Scientist: What surface does this minibinder cover on its target, the flagellar secretion chaperone FliS from Cellvibrionales?

The target is: MKRRGAAGAYKKISEESLVETADSHELVSLLFRELFNSLSTAEDNFKTGDLVSMRNRITKASRILTGLQGGLDFEHGGEIAGNLAELYGYCIRRLLDSNSKGNVDGVIETKRLMLPIAEAWNTIKK

The starting binder is: MSLFERMRQYKDPEIKKILRKIISKVEELLSGDFSDEETREKVEEIKRLLEKYFSGLEKKIEEDGDEEAKKEADRQRNNLMKIIGYVFLEQ

The predicted pose of the binder on its target:
Amino acid sequence: MKRRGAAGAYKKISEESLVETADSHELVSLLFRELFNSLSTAEDNFKTGDLVSMRNRITKASRILTGLQGGLDFEHGGEIAGNLAELYGYCIRRLLDSNSKGNVDGVIETKRLMLPIAEAWNTIKK
Amino acid sequence: MSLFERMRQYKDPEIKKILRKIISKVEELLSGDFSDEETREKVEEIKRLLEKYFSGLEKKIEEDGDEEAKKEADRQRNNLMKIIGYVFLEQ
């Protein structure tokens, strides 16, 4: 698995997609923050047995991931953007599975897989 | 001057102020619990601000006849509108 490639991909994409990534960095940062808030809230809802709220938060997390995936620049990001798109797609499928089954397994896995991506994004400077 | 540097210069303080307002409204929508109707209203305001932002940017670009910068601005507009649609709208 190319873990260090993911961190470098976001940094390299930002530097090469200059003005776009500089202006949108804050927007993408908000998306990452709200992704983790939604995933954590889904875990809390699971713990309290509130599956309706859990599913709503899973749906929100899926939409955020779809937005992050849509924001990838395949023309300038190359193989690294493709690897991120596959990871985001996998997380979306895991969330859908948890939503269908009424469990938290996909939520926990998505948090684990996305944490290093979000950390790499946060180290990118304007 | 590179495309990057030209795009940065086209985004003057007044245009950047609009972007900061957009970011603030997105943060509000992401962090709150709003009805579907309230969400649609807030999304439409965000879209209106995005159009104002890009219209201002494109005016400065057109004054220079900078075709490369215009293509880049069109790409950024489409990308940001797509992100907003995926995140907040059911469709």

Colleague: It covers a mostly helical face, with leucines bordered by charged residues, and an adjoining acidic loop. Every structure and outcome here is computed rather than measured. We compare each binder mutant with the parent sequence, the best design so far.

Scientist: What effect does R8->E have on binding?

Colleague: A favourable one, as predicted, so it is carried forward. In binder helix 1, arginine has no stable partner, while glutamate grazes target A22. New contacts elsewhere, with target K60 and G71, suggest an indirect benefit.

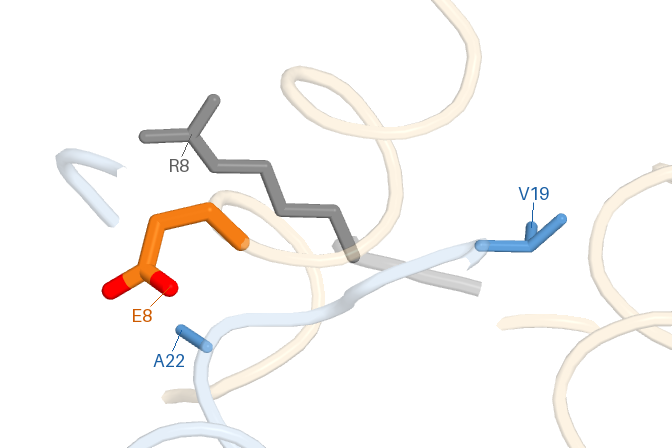
R8->E is shown near target V19 and A22, with the old side chain gray, the new one orange and target residues blue. Throughout, dashed lines are the polar contacts of just the one model drawn; the text counts only contacts that most of the models share.

Scientist: How does the mutant with I23->M, I83->Q and L89->M fare?

Colleague: It fares worse in the prediction. Binder M23 keeps isoleucine's contacts, while loop residue 89 loses a faint one with target R63. In helix 4, Q83 hydrogen-bonds to the target G67 backbone but puts a polar group against target L27, possibly a poor trade. Contacts with target K60 also disappear.

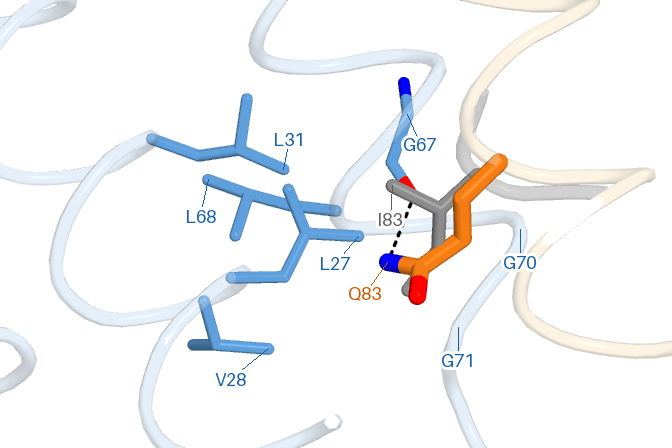
I83->Q is shown with target L27, G67 and G71.

Scientist: Do F34->Y, F88->E and L89->E make a stronger binder?

Colleague: No, a far weaker one is predicted, with no reliable placement. All three original residues contact target R63, and the binder's loop residue F34 also rests against target K60. Glutamates might seem suited to that positive patch, but losing hydrophobic bulk may outweigh any attraction.

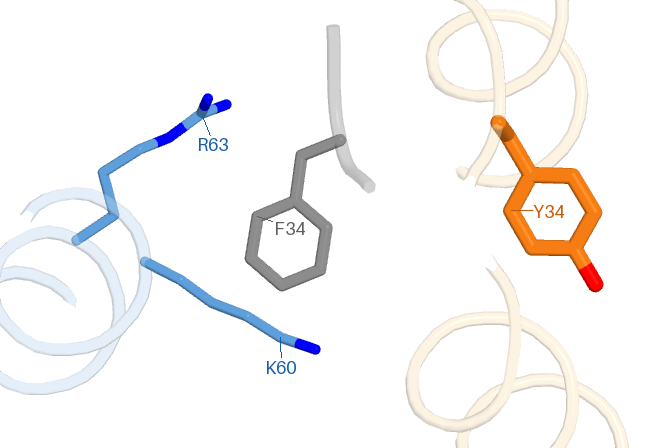
F34->Y is overlaid on the parent's pose beside target K60 and R63.

Scientist: Do S2->N and L19->K make the binder stick better?

Colleague: No, predicted binding stays roughly where it was, and the parent sequence stands. Binder position 2 stays unengaged. In helix 2, K19 turns a glancing contact with target D23 into a salt bridge, perhaps offset by losses at target K60 and R63.

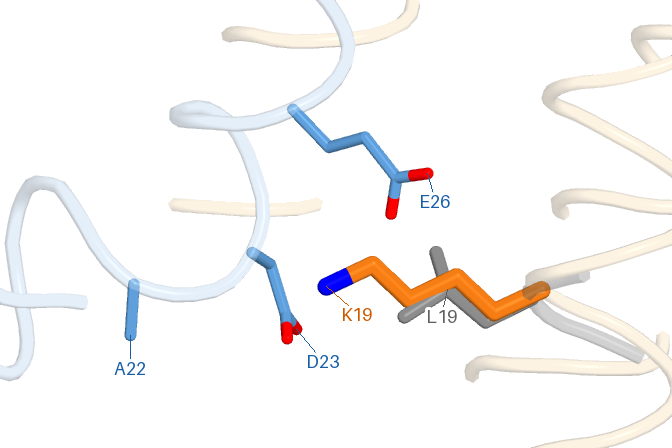
L19->K is shown with target A22, D23 and E26.

Scientist: How would you describe the impact of D33->S, Y53->L and I83->L?

Colleague: Strongly negative, the prediction suggests, with the docking uncertain. Serine cannot keep binder D33's salt bridge to target R57, nor leucine binder Y53's hydrogen bond to target D23. The side chain facing target G71 changes shape too, so the blame cannot be assigned.

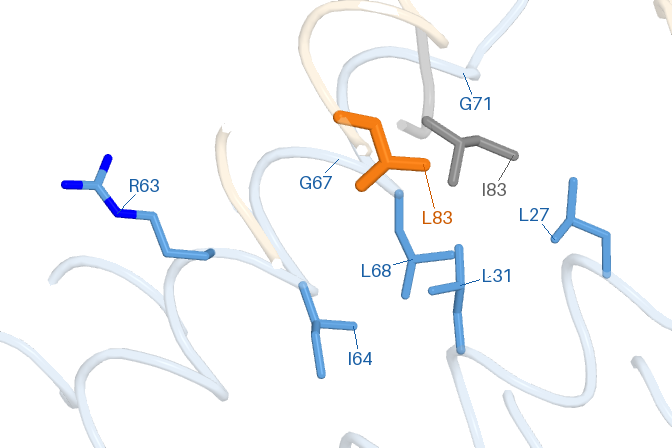
I83->L is shown with target L27, L31 and G71.

Scientist: Is the mutant with L30->G, S31->Q and F34->Y predicted to be the better binder?

Colleague: No, predicted far worse, without a dependable binding position. Binder L30, in helix 2, nestles against target L30, L31 and E34, whereas its neighbour S31 makes little contact. Glycine removes that packing and may loosen the helix, though the other mutations could contribute.

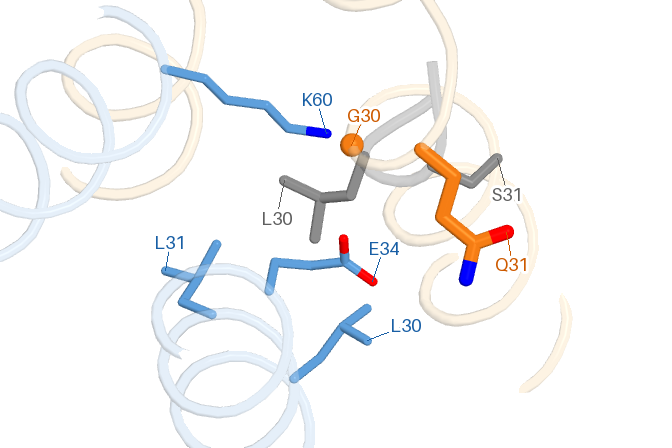
L30->G and S31->Q are shown with target L30, L31, E34 and K60.

Scientist: Characterise the effect of S35->R, F54->M and R75->K.

Colleague: Very unfavourable: predicted binding suffers and no clear arrangement emerges. In the parent sequence, S35 is unengaged, F54 brushes target D23 and R75 leans on target H76. These modest contacts don't explain so large a loss.

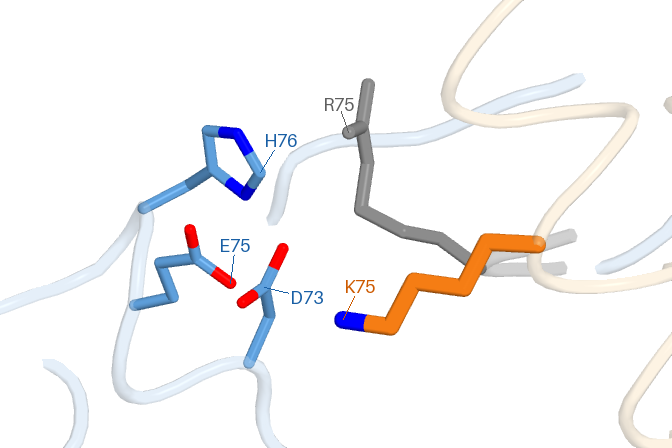
R75->K is overlaid on the parent's pose beside target D73, E75 and H76.

Scientist: How do L19->K, Y86->K and E90->D fare together?

Colleague: They fare better in the prediction, and all join the parent sequence. Binder K19 forms a salt bridge and backbone hydrogen bond with target D23, despite target K126 nearby. Binder K86 retains tyrosine's packing on target T66 and G70, and loop residue D90 turns a faint contact with target R63 into a salt bridge. Charge pairing plausibly helps, though K19 brought no gain alongside S2->N.

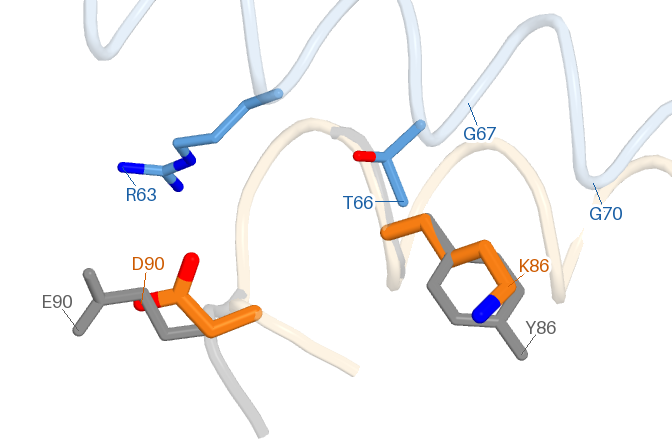
Y86->K and E90->D are shown with target R63, T66 and G70.

Scientist: Is the mutant with K11->F and D90->E a stronger binder?

Colleague: No, it is modelled as weaker. Phenylalanine only skims target D23, where the binder's loop lysine makes a salt bridge. Binder E90 still pairs with target R63, so the lost positive charge is the likelier cause.

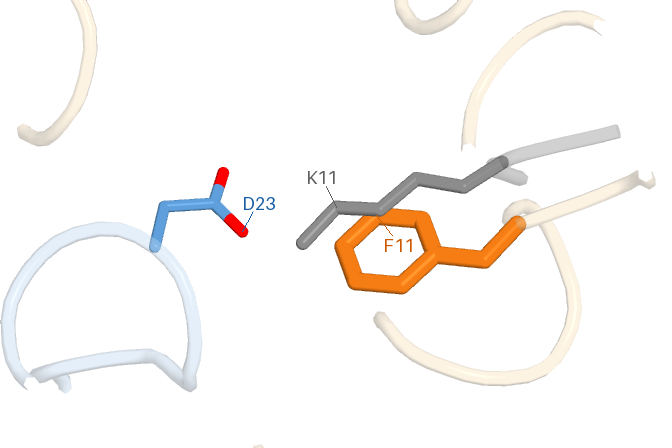
K11->F is shown with target D23.

Scientist: Do K19->N, D33->E and F88->M improve the grip?

Colleague: No, they make predicted binding much worse, leaving the placement unresolved. Asparagine removes a charge facing target D23, and glutamate lengthens the side chain paired with target R57. Either could matter, as could binder F88, although it has no lasting target contact.

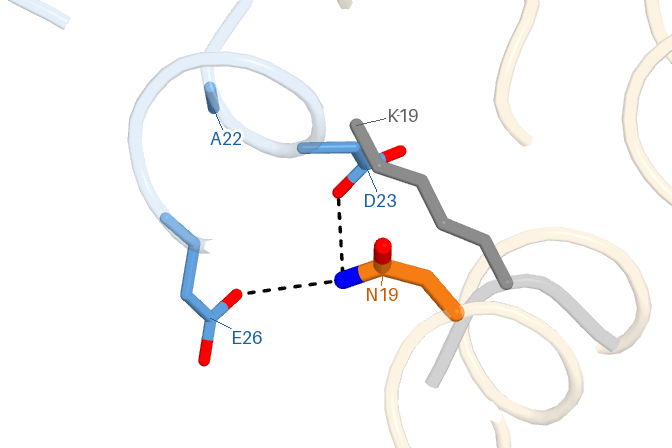
K19->N is shown with target A22, D23 and E26.

Scientist: What is the impact of F4->P and L30->K?

Colleague: Severely negative, by prediction, with no trustworthy complex. Binder F4 lies against target A22, and proline may disturb its helix. Lysine at binder position 30 would bring a charge against target L30 and L31, probably a costly place to shed water.

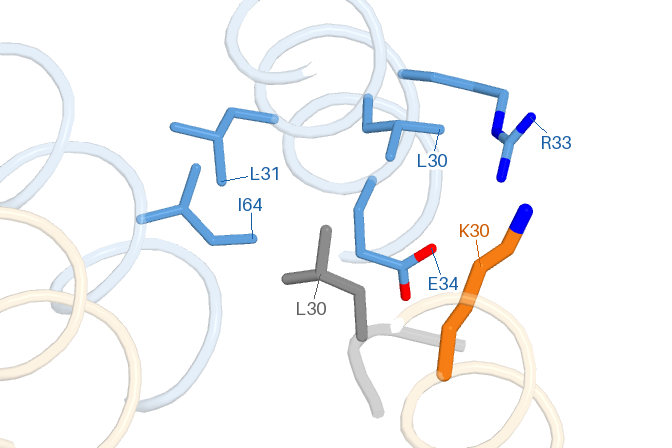
L30->K is overlaid on the parent's pose beside target L30, L31 and E34.

Scientist: Are F4->L, K16->I and N79->I predicted to give a better binder?

Colleague: No, predicted comparable, so they are not kept. Binder position 4 trades packing on target A22 for fringe contacts, and position 16 stays off the interface. In helix 4, I79 still meets target G71 but lacks asparagine's hydrogen bond to target E20, which appears dispensable.

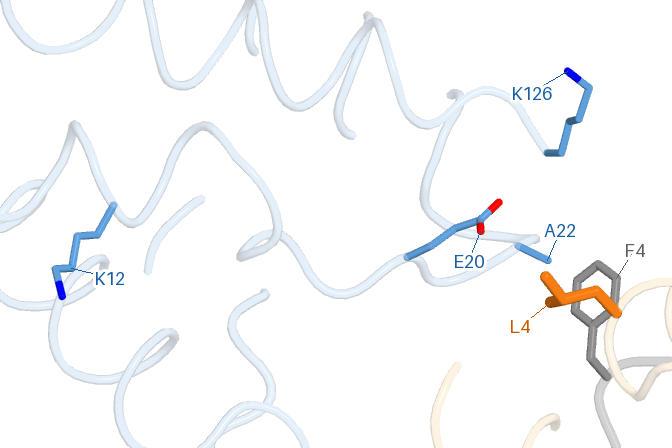
F4->L is shown with target E20, A22 and K126.

Scientist: What effect does S31->K have?

Colleague: Neutral: predicted binding is essentially unaltered, and serine stays. Lysine reaches from binder helix 2 to pair with target E34, which serine hardly meets. Meanwhile binder E27 loses its salt bridge to target R33, so the changes may cancel.

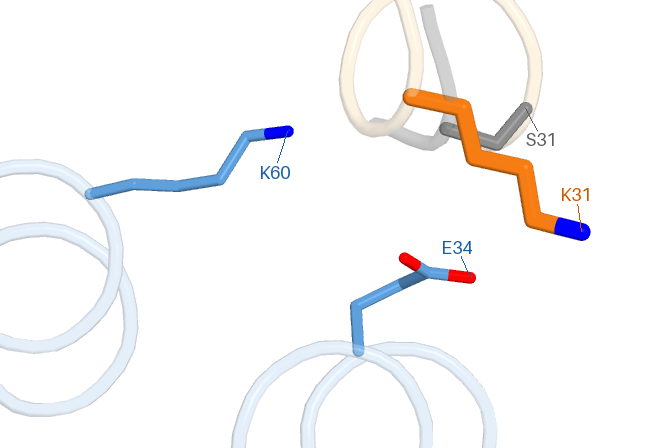
S31->K is shown with target E34 and K60.

Scientist: How does the mutant with L30->W and R75->I compare?

Colleague: It fares far worse in the prediction and cannot be placed with confidence. Tryptophan may be too large for leucine's seat against target L30 and L31. Isoleucine also forfeits binder R75's salt bridges from helix 4 to target E20 and D73.

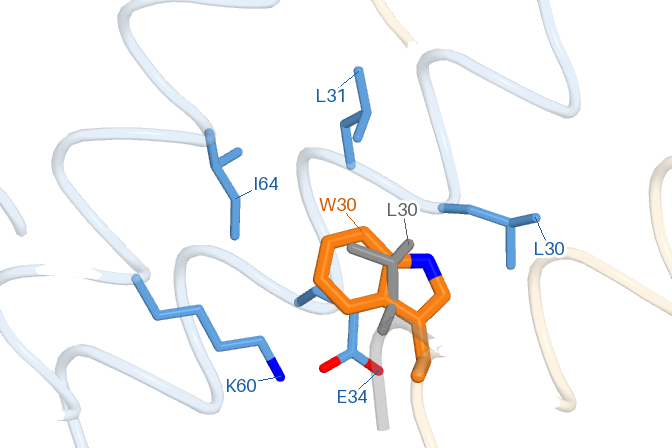
L30->W is shown with target L30, L31, E34 and I64.

Scientist: Do Y53->K, N79->H and V87->Y give a stronger binder?

Colleague: No, it is predicted to be much weaker. Binder K53 swaps a hydrogen bond to target D23 for a salt bridge, and H79 bonds to target S24 and G71 instead of E20. But the bulkier Y87 in helix 4 loses valine's contact with target L31, and binder I23 leaves target L27. Polar gains seemingly cannot replace that hydrophobic packing.

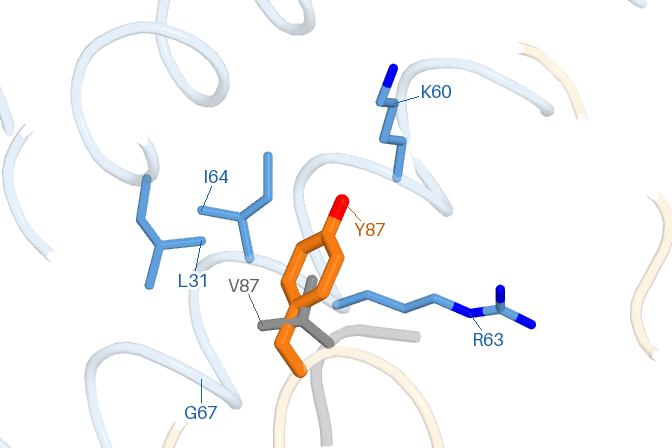
V87->Y is shown with target L31, R63 and I64.

Scientist: Do N79->I and L80->M make the binder stick better?

Colleague: Yes, predicted binding improves, and both enter the parent sequence. In helix 4, leucine scarcely reaches target S24 and L27, whereas the longer, flexible methionine settles against both and against target D23. Binder Q76 gains hydrogen bonds to target S24. Since binder I79 gives up the bond to target E20 and makes only light contact, M80 is the likelier contributor, though it is never tried alone.

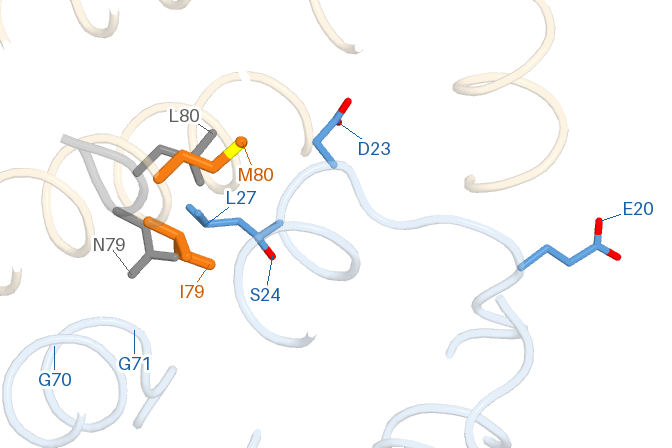
L80->M and N79->I are shown with target D23, S24, L27 and G71.

Scientist: How would you describe the impact of E5->D and L30->Y?

Colleague: Heavily negative, as modelled. Binder position 5 is unengaged either way. Binder Y30 keeps contact with target E34 and I64 but loses target L30, L31 and the backbone hydrogen bond to K60, and binder D33 parts from target R57. The ring probably fits poorly.

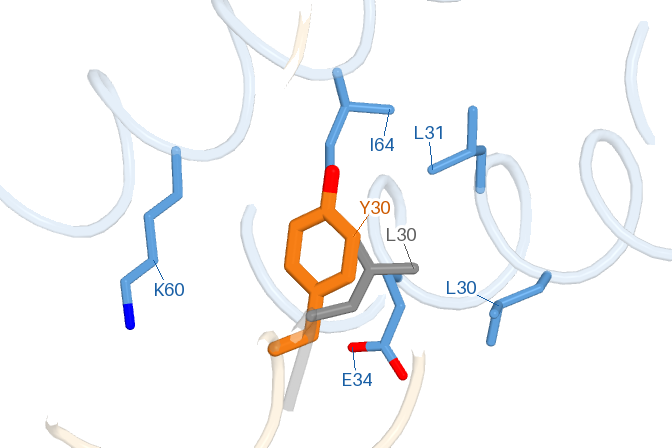
L30->Y is shown with target L30, L31, E34 and I64.

Scientist: Is the E41->R mutant predicted to be the better binder?

Colleague: No, predicted comparable, and it is not kept. Neither side chain at this helix 3 position engages the target, which probably explains why reversing the charge matters little.

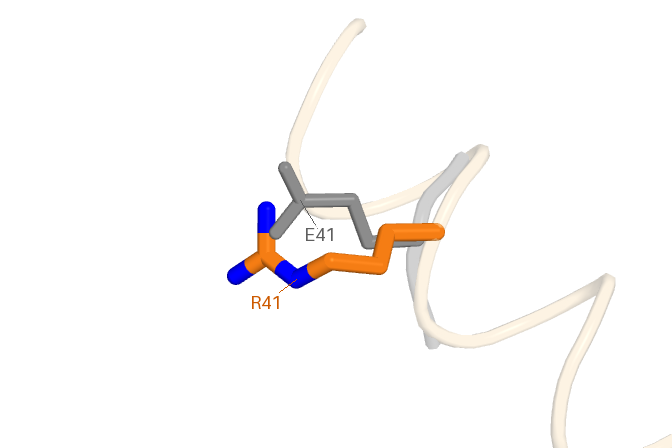
E41->R is shown with no target residue close enough to draw.

Scientist: Characterise the effect of I23->L.

Colleague: Neutral: computed binding is about the same, so isoleucine stays. Both isomers lie against target E26 and L27 from helix 2. Binder K19 gains salt bridges to target D23 and E26 without evident benefit.

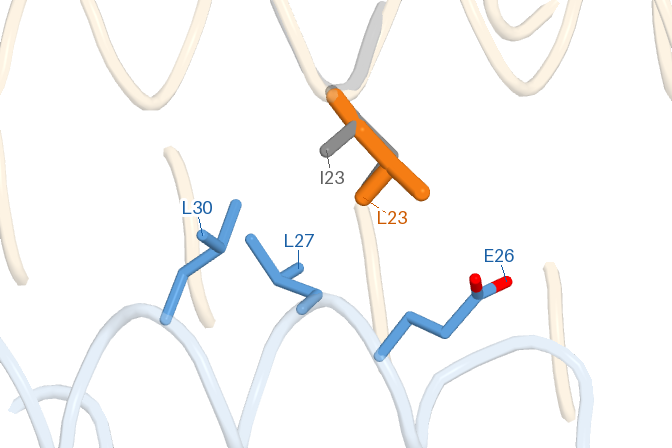
I23->L is shown with target E26, L27 and L30.

Scientist: Which design is best overall?

Colleague: The one carrying R8->E, L19->K, N79->I, L80->M, Y86->K and E90->D. It is predicted to bind far better than the starting design, with a confidently modelled interface.

Its sequence is: MSLFERMEQYKDPEIKKIKRKIISKVEELLSGDFSDEETREKVEEIKRLLEKYFSGLEKKIEEDGDEEAKKEADRQRNIMMKIIGKVFLDQ

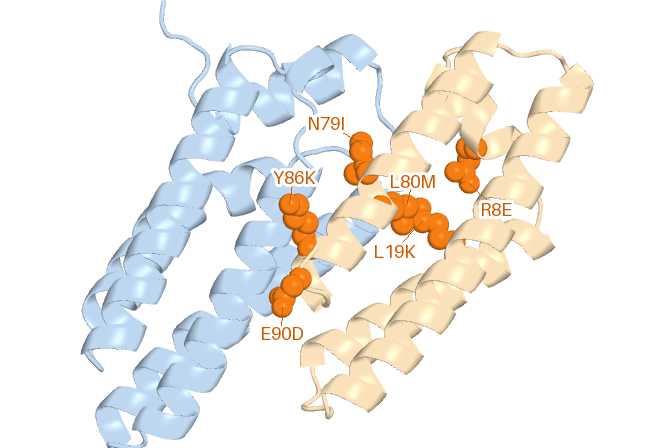
The final complex shows the target in pale blue, the binder in pale orange and the side chains that differ from the start as orange spheres.

Scientist: So what does this target want from a binder?

Colleague: The predictions favour a centre of nonaromatic, hydrophobic side chains. Binder L30 and V87 cover target L31, while binder I23, V26, M80, I83 and I84 surround target L27. Methionine's reach appears useful at 80, and leucine serves equally at 23.

Around that centre they favour matched polar partners: binder K11, K19, Y53 and Q76 at target D23, binder R75 at target D73, and binder D33 and D90 at target R57 and R63, respectively. An extra salt bridge is no guarantee of a gain.

They argue against removing those partners, putting glutamine at binder position 83 or tyrosine at 87, and especially replacing binder L30 with something tiny, charged or aromatic. Those warnings are inferences from combined mutations, but every mutant lacking that leucine is predicted to bind far worse.